# Design review: a minibinder for an HK97 gp10 family phage protein

The site on this HK97 gp10 family phage protein poses a mixed chemical problem. An exposed strand edge offers backbone hydrogen bonds, the helices beside it present a hydrophobic surface, and charged residues line the rim. A binder has to pair with the strand while placing suitable side chains on either side of it.

Every binding outcome here comes from a computed assessment of a predicted structure, not from measurement.

Target sequence: MTDIGGLGAAAEDLDDLADALEAAADEVDEAVDAGVQKTAFQMEGTAKRHAPVDTGALRASIQARRLNVGRWAVGSSMEYAADVEYGTAPHPITPDDADALRFPGPDGDPVFAQHVDHPGTPAQPYLRPSLKQHESGLVDNIAAEIEALLEAHL

Starting binder sequence: QKIWKLKRVRTFDLNGDDDDDDDDDDEDVSPKDFYDDDDDDDDLPPFKNQIVLTFDKEKGKVRIYEFPYVDV

Co-folded model of the target and the binder:
Amino acid sequence: MTDIGGLGAAAEDLDDLADALEAAADEVDEAVDAGVQKTAFQMEGTAKRHAPVDTGALRASIQARRLNVGRWAVGSSMEYAADVEYGTAPHPITPDDADALRFPGPDGDPVFAQHVDHPGTPAQPYLRPSLKQHESGLVDNIAAEIEALLEAHL
Amino acid sequence: QKIWKLKRVRTFDLNGDDDDDDDDDDEDVSPKDFYDDDDDDDDLPPFKNQIVLTFDKEKGKVRIYEFPYVDV
Repeated sequence: MTDIGGLGAAAEDLDDLADALEAAADEVDEAVDAGVQKTAFQMEGTAKRHAPVDTGALRASIQARRLNVGRWAVGSSMEYAADVEYGTAPHPITPDDADALRFPGPDGDPVFAQHVDHPGTPAQPYLRPSLKQHESGLVDNIAAEIEALLEAHL
Repeated sequence: QKIWKLKRVRTFDLNGDDDDDDDDDDEDVSPKDFYDDDDDDDDLPPFKNQIVLTFDKEKGKVRIYEFPYVDV
């Protein structure tokens, strides 16, 4: 038999429990966010140190951003940011190749000029090395924040 | 022609174990999944080279995405 005299009180206690669980969940979310944030800022600093020295605008543009609670991005908005990181492949060129690229050779035989390619650029990674340095600490940073939260509630 | 290309996903549980191949065939991740559509964050320009760190609360796992905007 249920506790009849406590039906309204039981509903109120359940509401209080739900509020407490929601507050605890919010605190856990904030602790996770702090751990992710710490790693994101560590990566920002390291990525700035890896950025090629002749790209001072790139170095300055590297940021950590919160996208949502517990979700952070580290990166750059510079148009060439990925080209520096990954390099670029050689490009074929020019419109209208059919008209321009046939010349007489020294022997009188025709010589065909190859397409003029932009040679591409080598990769100069800055963001991937920062991840490699800090990725193993991401779980540790989150765990430390959760542990601090639990200790605060002892 | 540039597109956002998911280069890599890493997944860890909270014990720090690397769970396996991070074959994310089960997720069609779009760059828009990381940005709020409502744009109440003063319209910051999206990153053209980025790594995203996130915690998947439902699975209890950390995920790391390498997600640049590159030529194909």

The 72-residue binder lays its second strand, Lys48 to Phe55, along target residues Gly70 to Ser76. Its first and third strands reach the target helices, and a long acidic loop lies across the other face of the target strand. This is the first working design. Each variant mutates the working design and replaces it only if predicted binding improves.

## Alanine in place of Asn49, glutamine in place of Phe55

On the binder's second strand, Asn49 hydrogen-bonds to target Glu85 and Tyr126, while Phe55 rests on target Val32. Together the mutations are predicted to destabilize the complex.

Both positions keep their backbone pairing, and Gln55 still meets Val32, but Ala49 loses both side-chain hydrogen bonds. That loss could be responsible, as could putting a polar amide against valine.

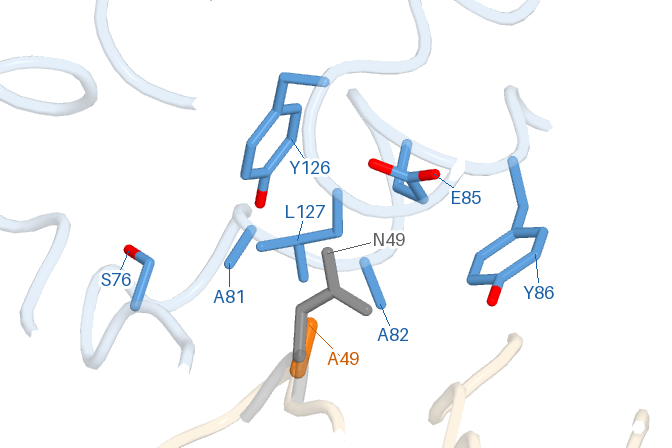
Alanine in place of Asn49 near target Glu85 and Tyr126, with the old side chain gray, the new one orange and target residues blue. Dashes in these pictures mark polar contacts in a single prediction; the text counts only contacts that most of the models share.

## Tyrosine in place of Phe12

Phe12, on the first strand, only grazes target Glu135 and Val139. Predicted binding is unchanged. The new hydroxyl hydrogen-bonds to Glu135, perhaps gaining no more than both groups give up in bonds to water.

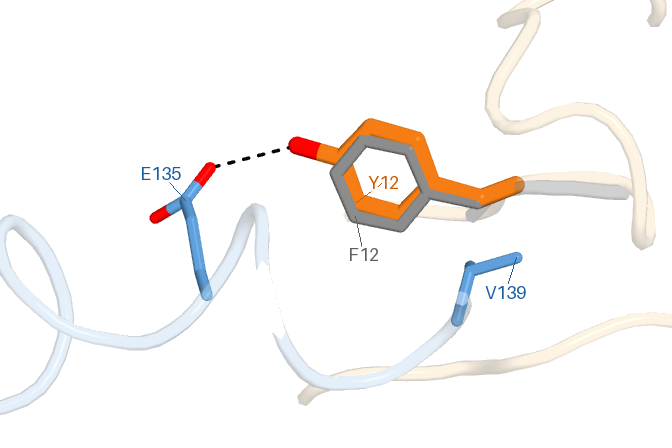
Tyrosine in place of Phe12, beside target Glu135 and Val139.

## Arginine in place of Lys48, phenylalanine in place of Val70

Lys48 pairs with the backbone of target Ser76 and forms a salt bridge with target Glu79. Val70, on the third strand, just reaches target Ala82. This variant has reduced predicted binding.

Arg48 preserves the lysine's contacts, and Phe70 settles against target Ala82 and Tyr86, but the salt bridge from binder Lys2 to target Asp83 disappears. Added bulk at either position may displace neighboring residues.

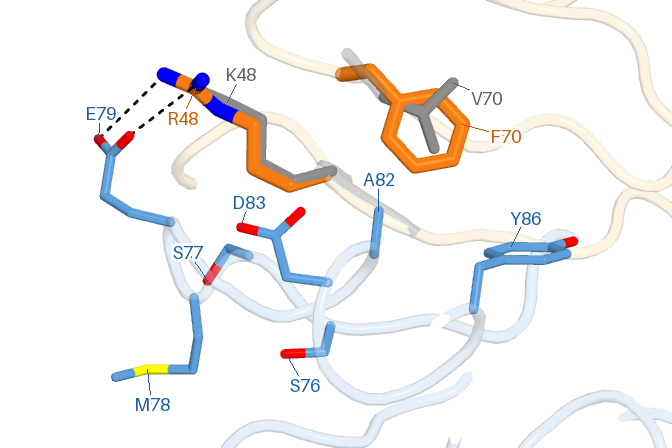
Arginine in place of Lys48 and phenylalanine in place of Val70, with target Glu79, Ala82 and Tyr86.

## Methionine in place of Lys7, leucine in place of Phe47

First-strand Lys7 leans on target Tyr86, while Phe47, in the long loop, covers target Gln63, Arg65 and Ala73 through Ser76. The pair is predicted to be harmless. Met7 retains Tyr86 and Leu47 loses only target Val74, so similar nonpolar coverage probably suffices.

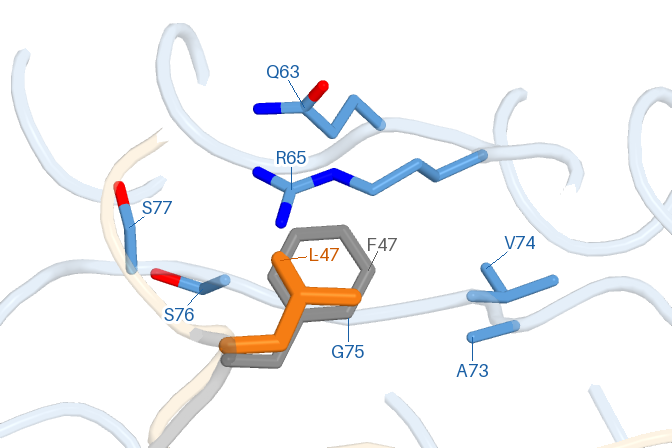
Leucine in place of Phe47, over target Gln63, Arg65 and Gly75.

## Glutamate in place of Gln50, methionine in place of Leu53

On the pairing strand, Gln50 makes only glancing contact, whereas Leu53 nestles among target Val36, Thr39, Ala40, Met43 and Leu138. The mutations leave predicted binding about where it was. Glu50 stays peripheral and Met53 reaches the same partners as leucine, suggesting that this pocket accepts another flexible hydrophobic side chain.

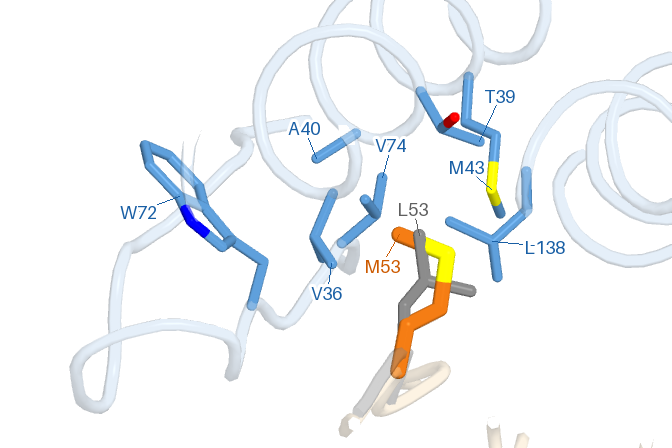
Methionine in place of Leu53, among target Val36, Met43 and Leu138.

## Methionine in place of Leu14, isoleucine in place of Val52

Loop residue Leu14 brushes target Val139 and Ile142, and second-strand Val52 has only marginal contact with target Leu67 and its neighbors. The combination is predicted to stabilize the complex and becomes the working design.

Met14 now packs against Val139 and Ile142, and Ile52 against Leu67. Slightly longer reach probably closes hydrophobic gaps, though neither mutation can be credited alone.

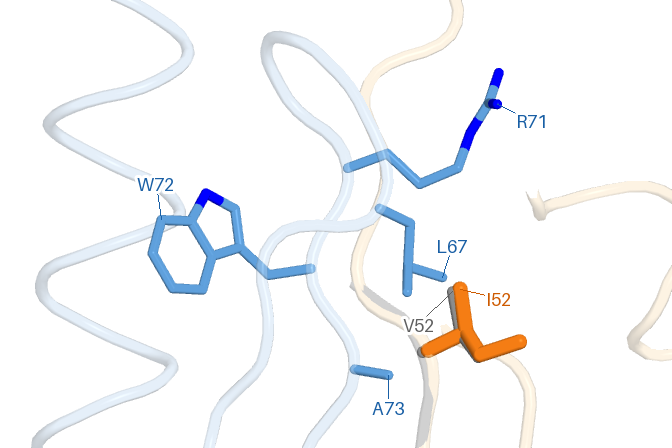
Isoleucine in place of Val52, near target Leu67 and Arg71.

## Tyrosine in place of Phe55

Phe55 touches target Val32 and pairs with the backbone of target Gly70. The mutation is predicted to be neutral. Tyrosine keeps both interactions, so the ring seems to serve equally well with a hydroxyl attached.

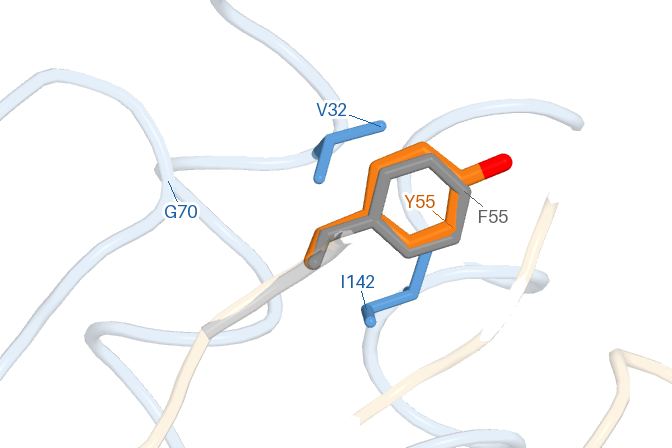
Tyrosine in place of Phe55, with target Val32 and Gly70.

## Leucine in place of Phe47

This time Phe47, which spreads over the target strand and target Arg65, is mutated alone. Predicted binding holds steady. Leu47 gives up target Gln63, Ala73 and Val74, keeps Arg65, Gly75 and Ser76, and adds Ser77. The ring's full footprint appears dispensable.

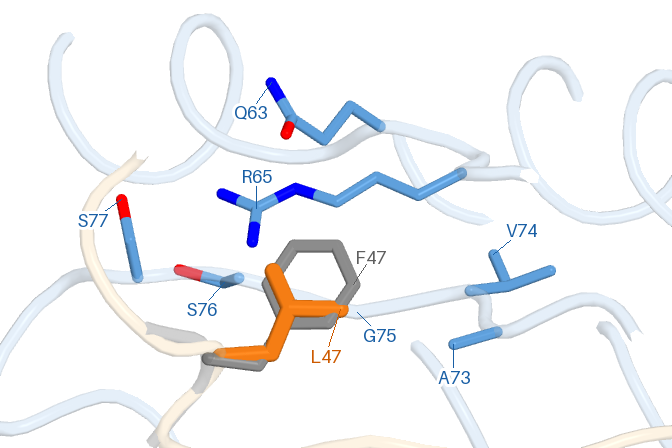
Leucine in place of Phe47, near target Arg65, Ser76 and Ser77.

## Isoleucine in place of Phe47, leucine in place of Glu66

Phe47 covers that same patch, and third-strand Glu66 lies against target Leu131. These mutations are predicted to be harmful.

Ile47 retains only target Arg65, Gly75 and Ser76, while Leu66 trades Leu131 for target Arg128. Isoleucine branches close to the backbone and may fit less well than leucine, or removing an acid near Arg128 may be costly. The variant does not separate these possibilities.

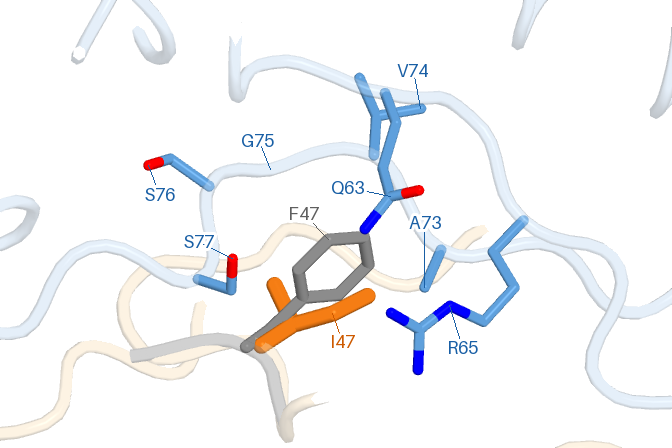
Isoleucine in place of Phe47, with target Arg65, Gly75 and Ser76.

## Asparagine in place of Gly16

Gly16 sits in a loop, barely within reach of target Val139. No appreciable change in binding is predicted. Asn16 hydrogen-bonds to the backbone of target Ser136 and touches Val139, but such contacts at the rim may merely repay the cost of ordering the side chain.

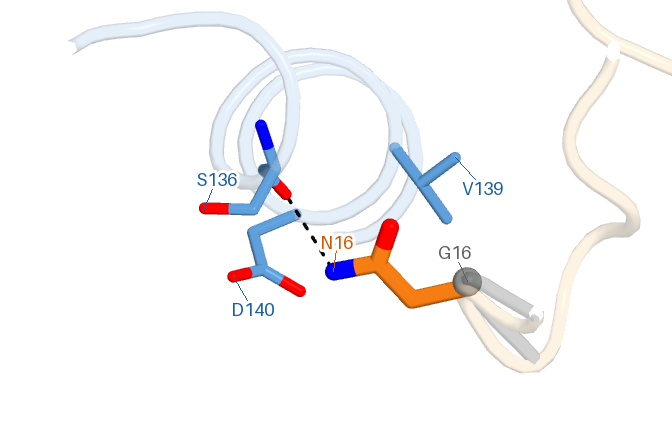
Asparagine in place of Gly16, beside target Ser136 and Val139.

## Alanine in place of Asp41

Asp41, in the acidic loop, has no lasting partner on the target. Removing its charge is predicted to be harmless. Alanine finds no partner either, which probably explains the indifference.

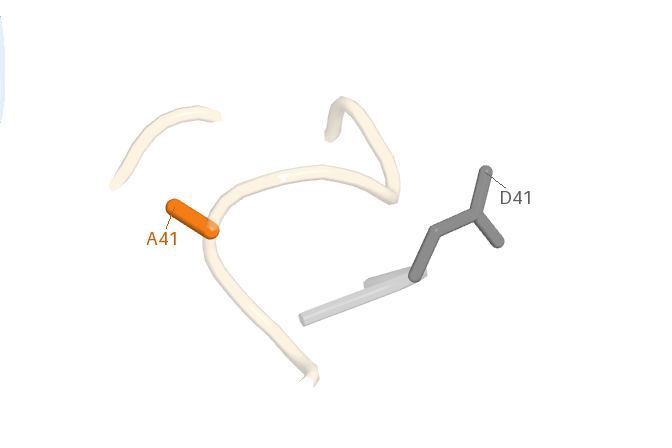
Alanine in place of Asp41, with the old binder overlaid on the new pose and no target residue close enough to draw.

## Leucine in place of Ile51

Ile51 pairs with the backbone of target Val74 and packs against target Met43, Leu127 and Leu131. With the isomer, predicted binding is essentially unchanged.

Leu51 loses Met43, and binder Phe55 loses its backbone bond to target Gly70. Gains elsewhere, including a hydrogen bond from binder Glu66 to target Tyr86, may compensate.

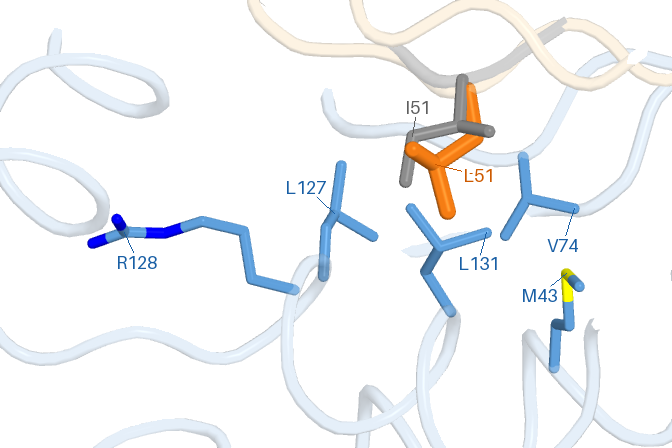
Leucine in place of Ile51, among target Met43, Leu127 and Leu131.

## Histidine in place of Tyr35, leucine in place of Phe55

Loop residue Tyr35 lies on target Leu67, while Phe55 meets target Val32 and Gly70. Predicted binding is reduced.

His35 and Leu55 keep their packing partners, but the backbone bond to Gly70 is lost. The previous variant sheds that bond without penalty, so the contacts alone do not explain the result. Smaller side chains may bury less nonpolar surface.

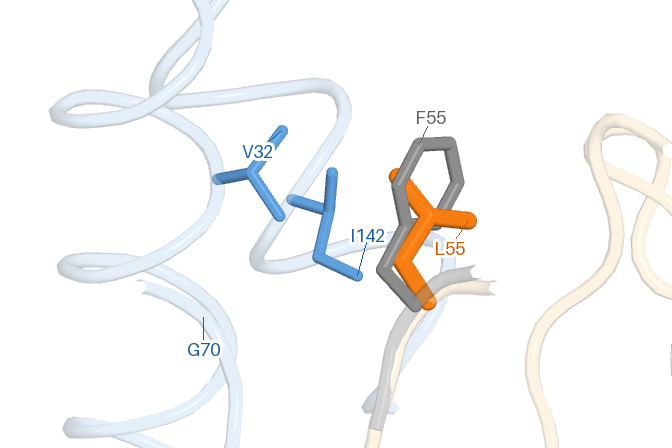
Leucine in place of Phe55, with target Val32 and Gly70.

## Alanine in place of Pro68

Pro68 sits in the third strand against target Tyr86. This single mutation is predicted to be helpful, and it joins Met14 and Ile52 in the working design.

Ala68 still touches Tyr86. Binder Asn49 regains packing on target Glu85, but it also does so in variants that bring no improvement. A plausible cause lies within the binder, since alanine restores a backbone NH and frees the strand from proline's restricted geometry.

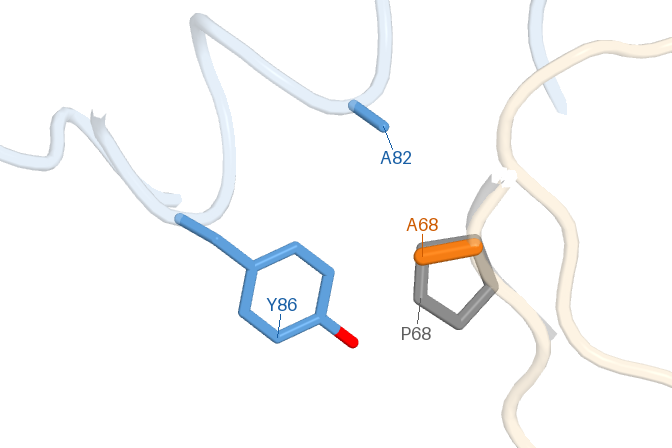
Alanine in place of Pro68, beside target Ala82 and Tyr86.

## Leucine in place of Tyr35, glycine in place of Asp36

Tyr35 rests on target Leu67, and Asp36 skims target Leu67 and Asn68. The complex is predicted to be about as stable as before.

Both new residues largely disengage, and binder Phe34 leaves target Arg71. Binder Asp38 now contacts Leu67 and forms a salt bridge with Arg71, suggesting that the loop has interchangeable ways to sit.

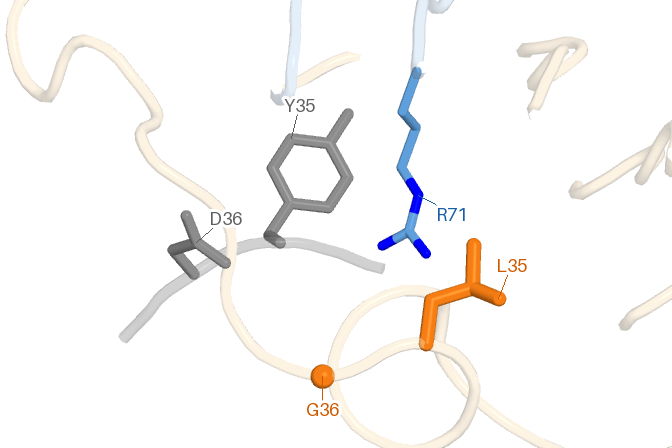
Leucine in place of Tyr35 and glycine in place of Asp36 near target Arg71, with the old binder overlaid on the new pose.

## Serine in place of Asp39

Asp39, also in the acidic loop, makes faint contact with target Leu67. Predicted binding stays level. Serine has no persistent target contact, and there is presumably little to lose here.

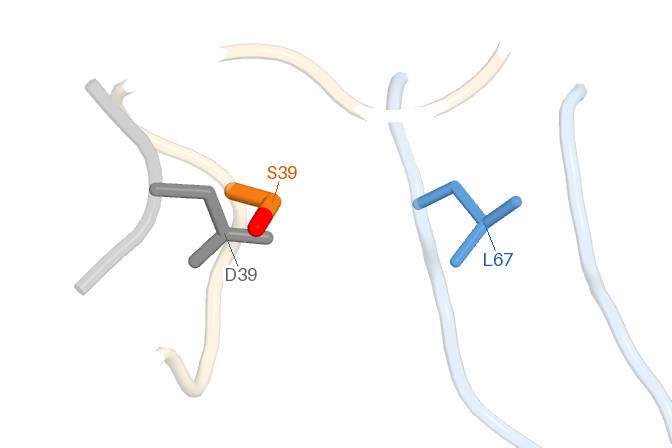
Serine in place of Asp39, near target Leu67.

## The resulting design

The best design carries methionine in place of Leu14, isoleucine in place of Val52 and alanine in place of Pro68. Its predicted binding is greatly improved over the start, and its interface is modelled with confidence.

Final binder sequence: QKIWKLKRVRTFDMNGDDDDDDDDDDEDVSPKDFYDDDDDDDDLPPFKNQIILTFDKEKGKVRIYEFAYVDV

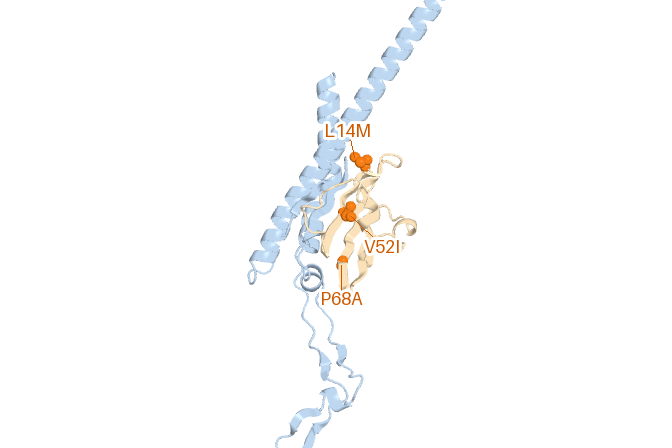
The final complex, with the target pale blue, the binder pale orange and the mutated side chains as orange spheres.

## What this target wants

The predictions favor a binder strand that pairs with target Gly70, Trp72, Val74 and Ser76 and directs hydrophobic side chains at the helices. Isoleucine or leucine serves at binder position 51, leucine or methionine at 53, and phenylalanine or tyrosine at 55. Binder Asn49 supplies hydrogen bonds to target Glu85 and Tyr126, while binder Lys2, Arg10, Lys48 and Lys57 meet the acidic rim.

Around this core, the models favor the nonpolar reach of binder Met14 and Ile52, tested only together, and alanine over proline at 68. Position 47 accepts phenylalanine or leucine. Extra peripheral hydrogen bonds and removal of loop aspartates offer no predicted gain.

The predictions argue against combinations that remove the ring at 55, strip the amide from 49, put isoleucine at 47 with leucine at 66, or enlarge both 48 and 70. Each of these warnings comes from a double mutation, so the responsible residue remains uncertain.